# A nanobody against a stress-response A/B barrel protein

A tryptophan on a helix marked this site on the target, a stress-response A/B barrel domain-containing protein from the PVC group. Hydrophobic, polar and acidic side chains lay around it. All effects on binding described here, like the structures behind them, were computed rather than measured.

Target sequence: MNAKSTALAGLACLLTGCTTMRNSTTTEKPMIVHSVFFKLKHDKGSQAEAGFLAQAAELSGIPGVENFQTLKETSPKNNFDFGLSMEFADQAAYDGYNTHPDHVRFVQEVWLKEVVEFQEIDYVPIAD

Starting nanobody: QVQLQESGGGLVQAGDSLRLSCAASGRTLYLYAMGWFRQAPGKEREFVAGINLKGGSTHYADFVKGRFTISRDNVKNTVYLQMNSLKPEDTAVYYCAAQFFSASLEFAVVYFYWGQGTQVTVSS

Folding the sequences together gives this model.
């Protein structure tokens, strides 16, 4: 579907004035984007901070996790310092991540002890 | 660390109502998503109802069918399960649980803090 909407849909849009391409529908399931923004109790630049981020990065190995990123905030818009971003094909994959032993252990043994503030937001693409 | 204590269980007749309470101590509940689970003898623990952080969104098991309502009072540090139109099939030990995230509310394994349980018995 993406290949149709990027290359060929663009050409069809130019030829037909874009009306028909705007009405295209798909039946494919949307990816779930899971984003978490957080602040750690550790001093900036400390070994403990780096250790946390290294442990968080291991979550990328959990089955169903796609496009995992460990992110550093670069703007003064809030109190968070870091983020995690990842994607799941569907709700079953997301539930599999949340219930996976490695994730459960990371939350209980690391996250709950070291994160002082966080916010999570989940998205799906808005369908055309 | 949060500690949870259920109350409000008991013996009732079919068609009656009960309100279960879950009091928290140690930390405030507004930091947690909360759930109610139940377990009948010889059966697996099953999800009943869940409520997100700050009390926004709720989720219910299909068997609830509008009979139960989960709510939270963050001032009293308490979560409630209002159970109406009770049936003998609702007989179980009911557990209150808390998780730090608001994801996957129906899965017991993501809840790290559990109460001791309160018995609900519904006679016909």

Each mutant was compared with the parent sequence, meaning the best design up to that point.

## CDR3 across the helices and sheet

The first mutant combined S102A and F107L. Binder S102 had made a backbone hydrogen bond to target E120, and F107 had rested on target D95 and T99. Predicted affinity went down. No reliable pose emerged, so contacts could not explain the loss.

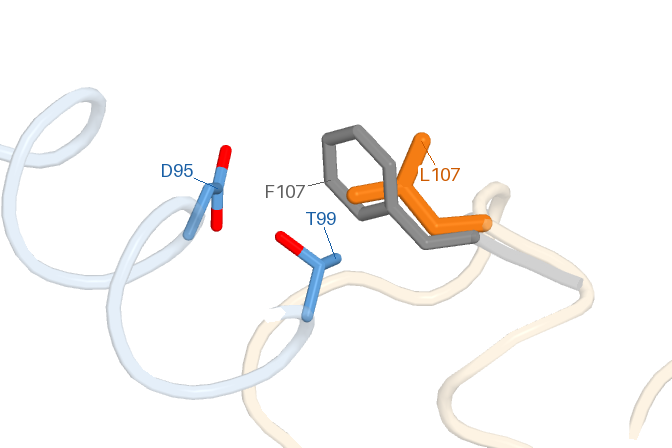
Binder F107L beside target D95 and T99, with the old side chain gray, the new one orange and target residues blue. Throughout, dashed lines are the polar contacts of just the one model drawn; the text goes by what most predictions agree on, which may be fewer bonds.

S104R, V110I and Y113W came next. Binder S104 had hydrogen-bonded to target D95 and N98, V110 had lain against target N98 and T99, and Y113 had grazed target L112. The mutant was predicted to hold on about as tightly as the parent sequence, which was kept. The arginine formed a salt bridge with D95, the isoleucine kept the valine's partners, and the tryptophan packed against L112. Binder E106 also lost its like-charge approach to D95. The vanished serine hydrogen bonds may have offset these gains.

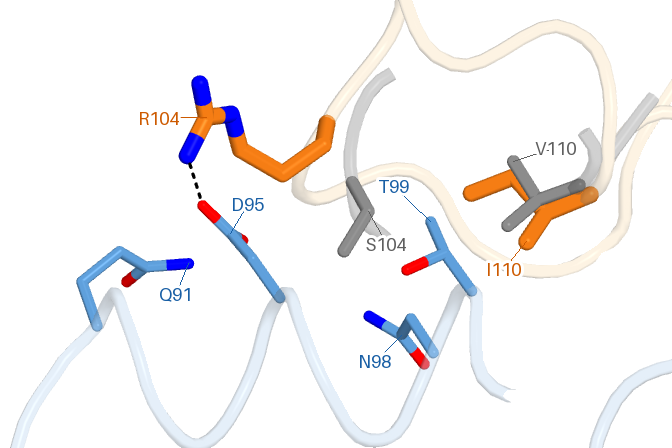
Binder S104R and V110I with target Q91, D95, N98 and T99.

F100I, A103P and Y113M replaced a ring lying on target L112 and F118, an alanine brushing target Y94 and N98, and the tyrosine near L112. Together they sharply reduced predicted binding. The binder could not be placed with confidence; proline, which restricts the backbone, may have distorted CDR3.

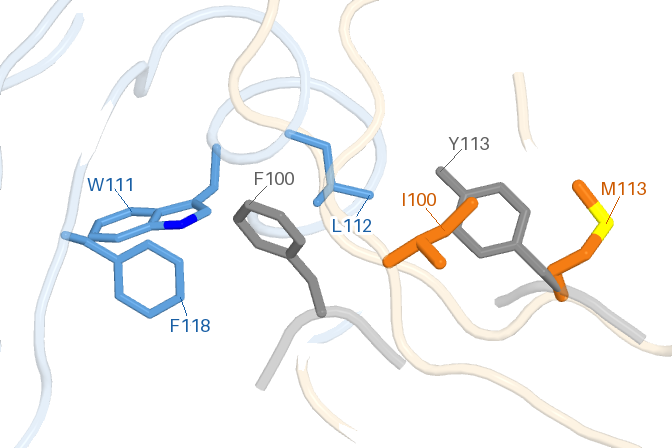
Binder F100I and Y113M, overlaid on the earlier pose, with target W111, L112 and F118.

## CDR1 and the start of CDR3

L29W changed a CDR1 leucine with no stable target contact, while F100V removed the ring from target L112 and F118. Predicted affinity rose greatly, and this mutant became the parent sequence. Binder W29 only skimmed target V116, and V100 kept the L112 contact. Binder Y30 now met target L112, and binder Y32 met target F118 and E120. The smaller valine may have let CDR1 approach, although neither substitution was tested alone.

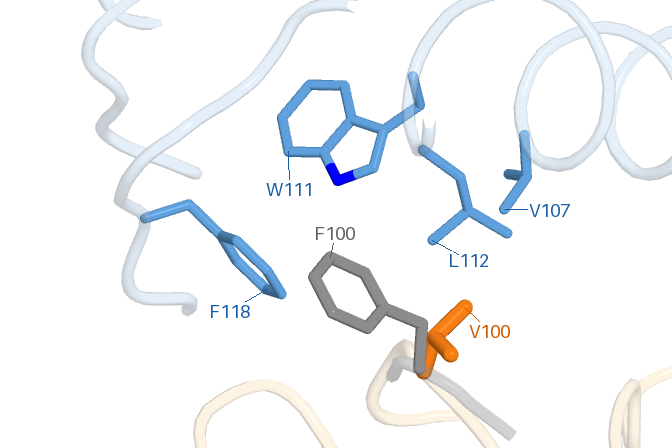
Binder F100V with target V107, W111, L112 and F118.

Y32F, V100S and V110I followed. Binder Y32 had touched target F118 and E120 and hydrogen-bonded to the E120 backbone; V100 had touched target L112, and V110 target N98 and T99. The modelled binder held on far more loosely. F32 kept only F118, S100 made glancing contacts, and I110 retained both partners. Binder Y30 lost L112, and binder S102 lost its bond to E120. Removing the tyrosine hydroxyl and putting a polar serine by a hydrophobic patch were both plausible costs.

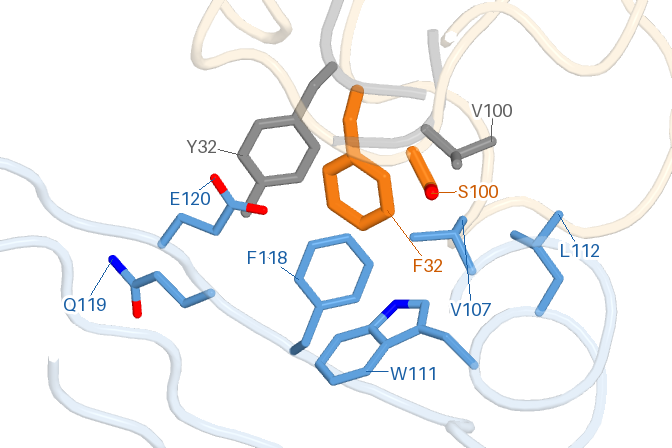
Binder Y32F and V100S with target residues including L112, F118 and E120.

A103T alone enlarged an alanine that now sat against target N98. It reduced predicted binding. The threonine only brushed target Q91, Y94, N98 and D122, and the backbone bond from binder S102 to target E120 disappeared. The branched side chain probably nudged the loop out of position.

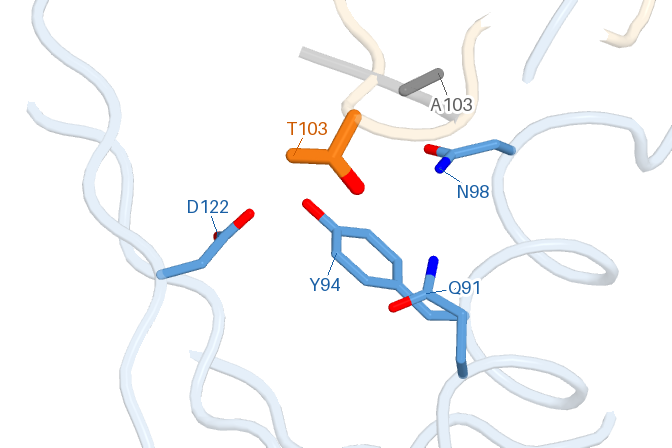
Binder A103T with target Q91, Y94, N98 and D122.

## The hydrophobic patch and its rim

F101V, F112V and Y113L removed three binder rings. F101 had contacted target H103 and V107, F112 had covered target V104, V107 and Q108, and Y113 had grazed target L112. Predicted affinity fell steeply, with no dependable pose. The smaller side chains may have left this largely hydrophobic surface poorly covered.

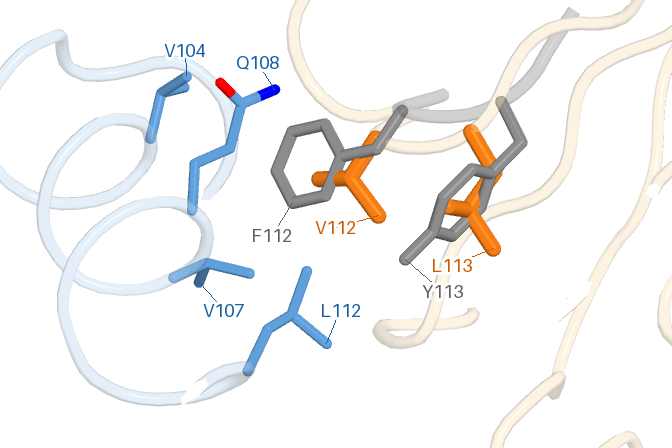
Binder F112V and Y113L with target V104, V107, Q108 and L112.

F101P, S102G and F107L altered the ring on target H103 and V107, the serine bonded to target E120, and the ring on target D95 and T99. Afterwards the binder was expected to grip much more loosely than the parent sequence. Its placement was uncertain, but a rigid proline beside a flexible glycine could have reshaped the loop.

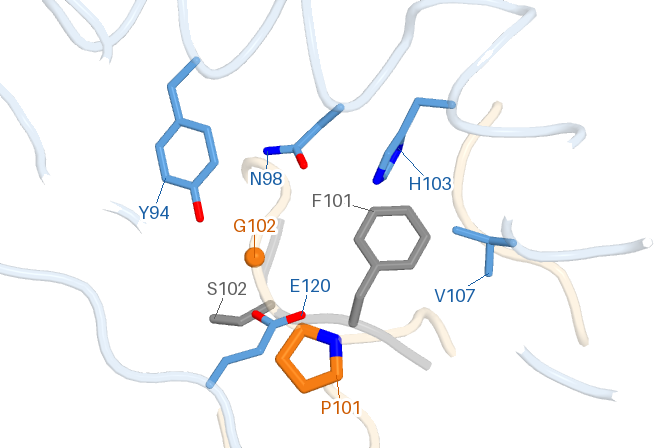
Binder F101P and S102G, overlaid on the earlier pose, with target Y94, N98, H103, V107 and E120.

V109Y enlarged a valine resting on target T99, and F112L replaced the ring over target V104, V107 and Q108. The pair greatly reduced computed binding and gave no trustworthy pose. Crowding by the tyrosine or loss of the phenylalanine's flat face could have been responsible.

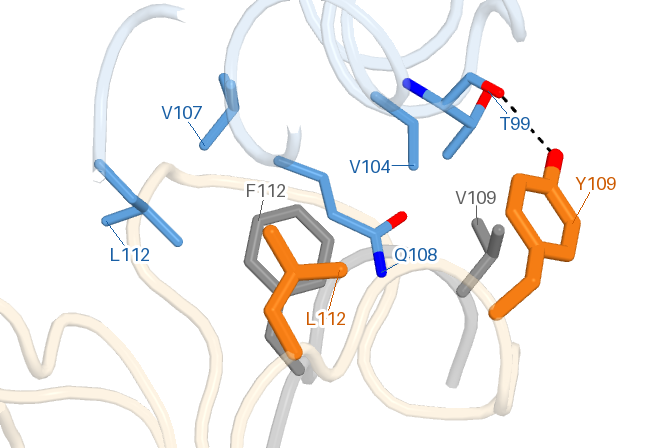
Binder F112L and V109Y with target T99, V104, V107, Q108 and L112.

F101L, S104H and Y113K changed the ring against target H103 and V107, the serine bonded to target D95, and the tyrosine skimming target L112. Predicted affinity dropped far below that of the parent sequence. No pose was clear enough to interpret, though the result fitted a need for phenylalanine at binder position 101.

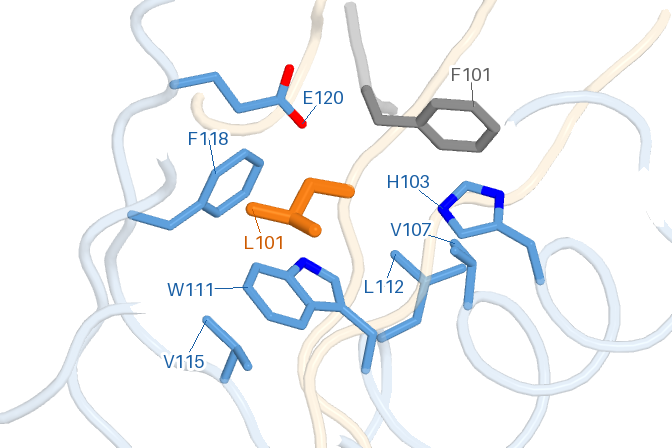
Binder F101L, overlaid on the earlier pose, with target residues including H103, V107, W111 and F118.

V100I added one carbon to the side chain touching target L112. The binder was predicted to hold on more loosely, even though the isoleucine reached target V107 and W111 as well as L112. The contacts did not explain this; perhaps the extra bulk fitted less comfortably than valine.

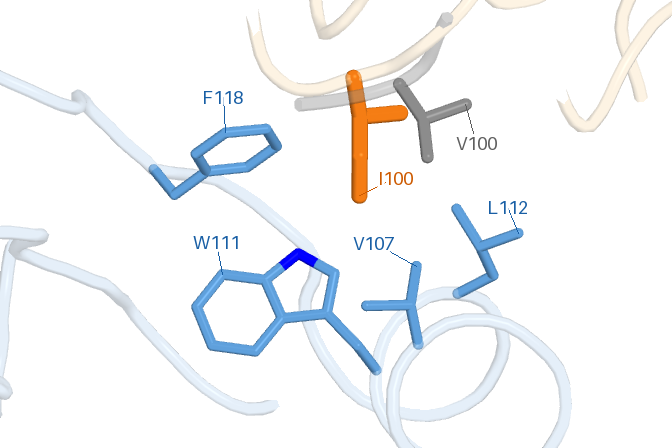
Binder V100I with target V107, W111, L112 and F118.

## The polar helix face and CDR2

S104T and V109N replaced the serine bonded to target D95 and the valine on target T99. They reduced predicted binding. Yet binder T104 packed against and hydrogen-bonded to target D95 and N98, N109 bonded to the target T99 backbone, and binder A103 gained a backbone bond to target Q91. Polar groups must shed water to pair up, so the new bonds may not have repaid that cost and the lost valine packing.

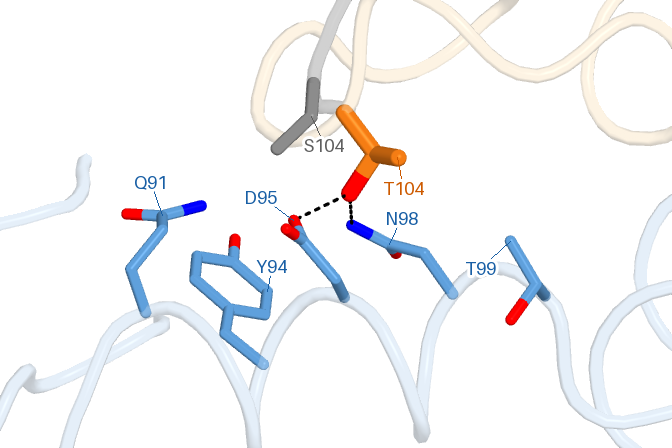
Binder S104T with target Q91, Y94, D95, N98 and T99.

N52K and G55D changed CDR2 residues with no lasting target contact, while F107Y added a hydroxyl to the ring on target D95 and T99. Predicted affinity went up, and all three entered the parent sequence. The tyrosine kept the same partners, and K52 and D55 still made no steady contact. In CDR1, binder R27 and Y30 gained bonds to the target V116 backbone, Y30 moved from target L112 to E117, and binder Y32 stopped packing against target F118 and E120. The benefit may have been indirect and could not be assigned to one substitution.

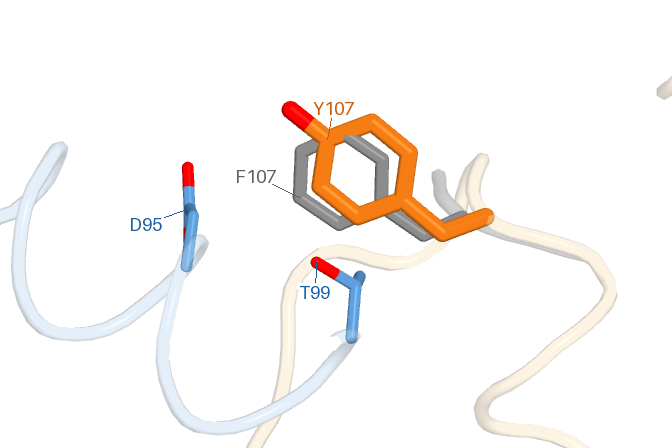
Binder F107Y with target D95 and T99.

## Aromatic contacts of CDR3 and CDR1

Y107E and F112L removed the binder's rings from target D95 and T99 and from target V104, V107, Q108 and L112, respectively. The predicted hold became far looser, and no pose was reliable. Glutamate may have been repelled by the acidic D95, on top of any packing lost with the rings.

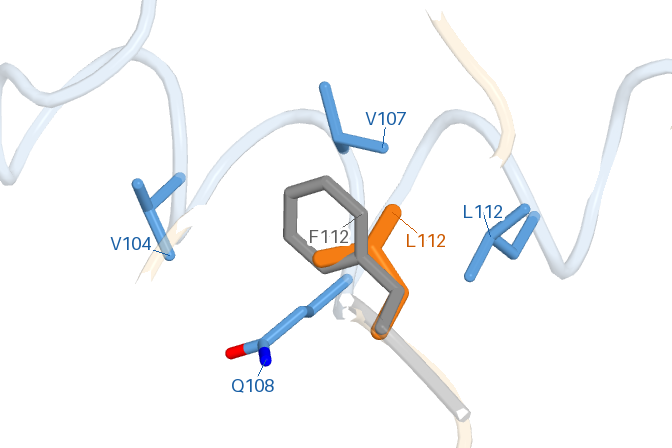
Binder F112L with target V104, V107, Q108 and L112.

F101M and A103K replaced a ring now nestled among target V36, V107, W111, F118 and E120, and the alanine on target N98. They strongly reduced predicted binding and left the pose unresolved. Flexible methionine may have been a poor stand-in for the ring, or lysine too large for the alanine's place.

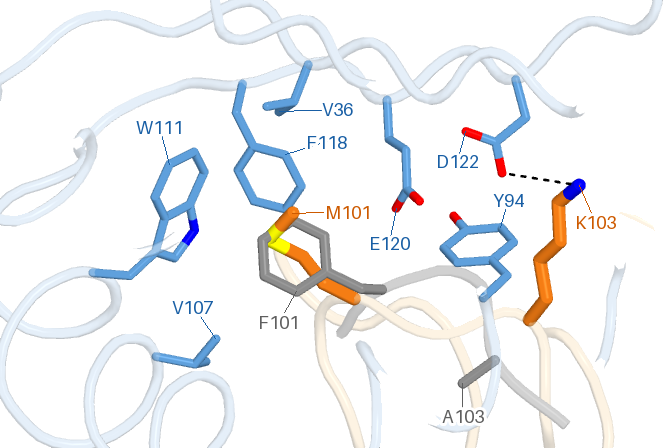
Binder F101M and A103K with target residues including V36, Y94, W111, F118 and E120.

F112W alone enlarged the ring over target V104, V107, Q108 and L112. Predicted affinity went down sharply. The tryptophan lost Q108 but kept the other partners, a modest change for so large an effect. Alongside the valine and leucine mutants, this suggested that the surface suited phenylalanine's particular size and shape.

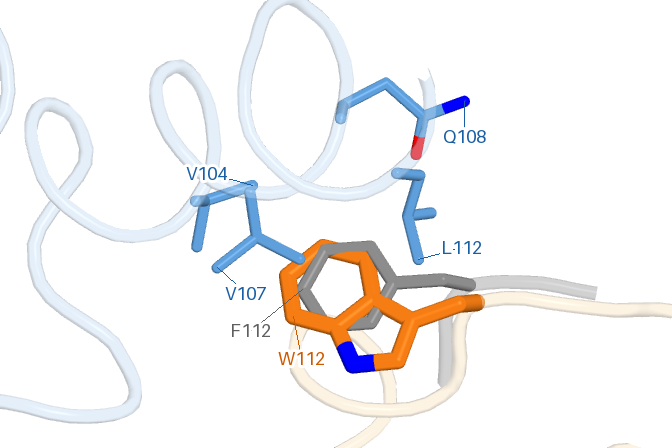
Binder F112W with target V104, V107, Q108 and L112.

Y30S shortened a CDR1 residue that had bonded to the backbone of target V116 and E117 and lain against E117 and F118. The binder was predicted to hold on more tightly, and the substitution was kept. Binder S30 retained only F118, but binder R27 gained a bond to the target V115 backbone, and binder W29 settled onto F118. The smaller residue probably let its neighbours sit closer to the strand.

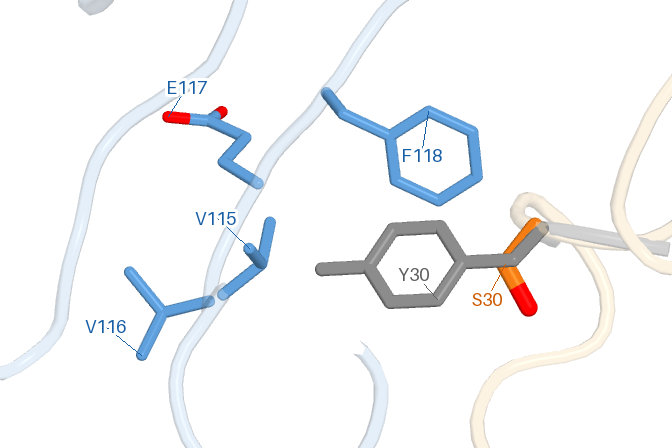
Binder Y30S with target V115, V116, E117 and F118.

## The whole interface

The best design carried L29W, Y30S, N52K, G55D, F100V and F107Y. It had a confidently modelled interface and was predicted to bind far better than the starting nanobody.

Final sequence: QVQLQESGGGLVQAGDSLRLSCAASGRTWSLYAMGWFRQAPGKEREFVAGIKLKDGSTHYADFVKGRFTISRDNVKNTVYLQMNSLKPEDTAVYYCAAQVFSASLEYAVVYFYWGQGTQVTVSS

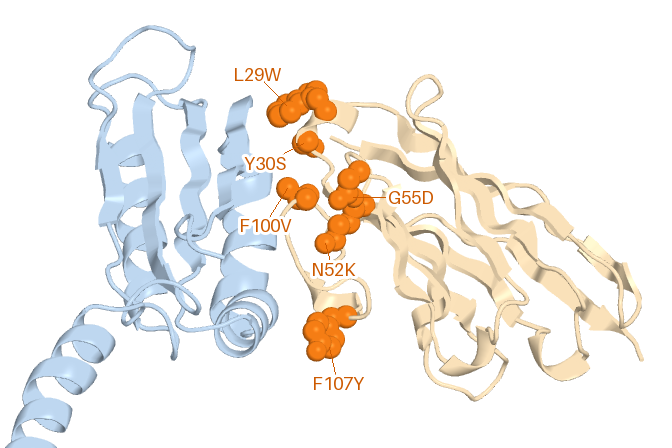
The final complex, with the target pale blue, the binder pale orange and side chains that differ from the start as orange spheres.

The predictions favored two binder phenylalanines on the hydrophobic patch: F101 against target V107, W111 and F118, and F112 across target V104, V107, Q108 and L112. Every mutant lacking either fared much worse, although only position 112 was changed alone. Along the polar helix face, they favored a small binder A103, a hydrogen-bonding S104, an aromatic ring at 107 and compact hydrophobic residues at 109 and 110, with the S102 backbone bonded to target N98 and E120. Valine at binder position 100 and serine at 30 were preferred, apparently leaving room for binder R27 and W29 to reach target residues 115 to 118.

The computed results argued against resizing either phenylalanine, adding bulk to binder V100 or A103 and, less certainly, putting proline in CDR3 or an acid at binder position 107. Extra contacts alone did not ensure higher predicted affinity.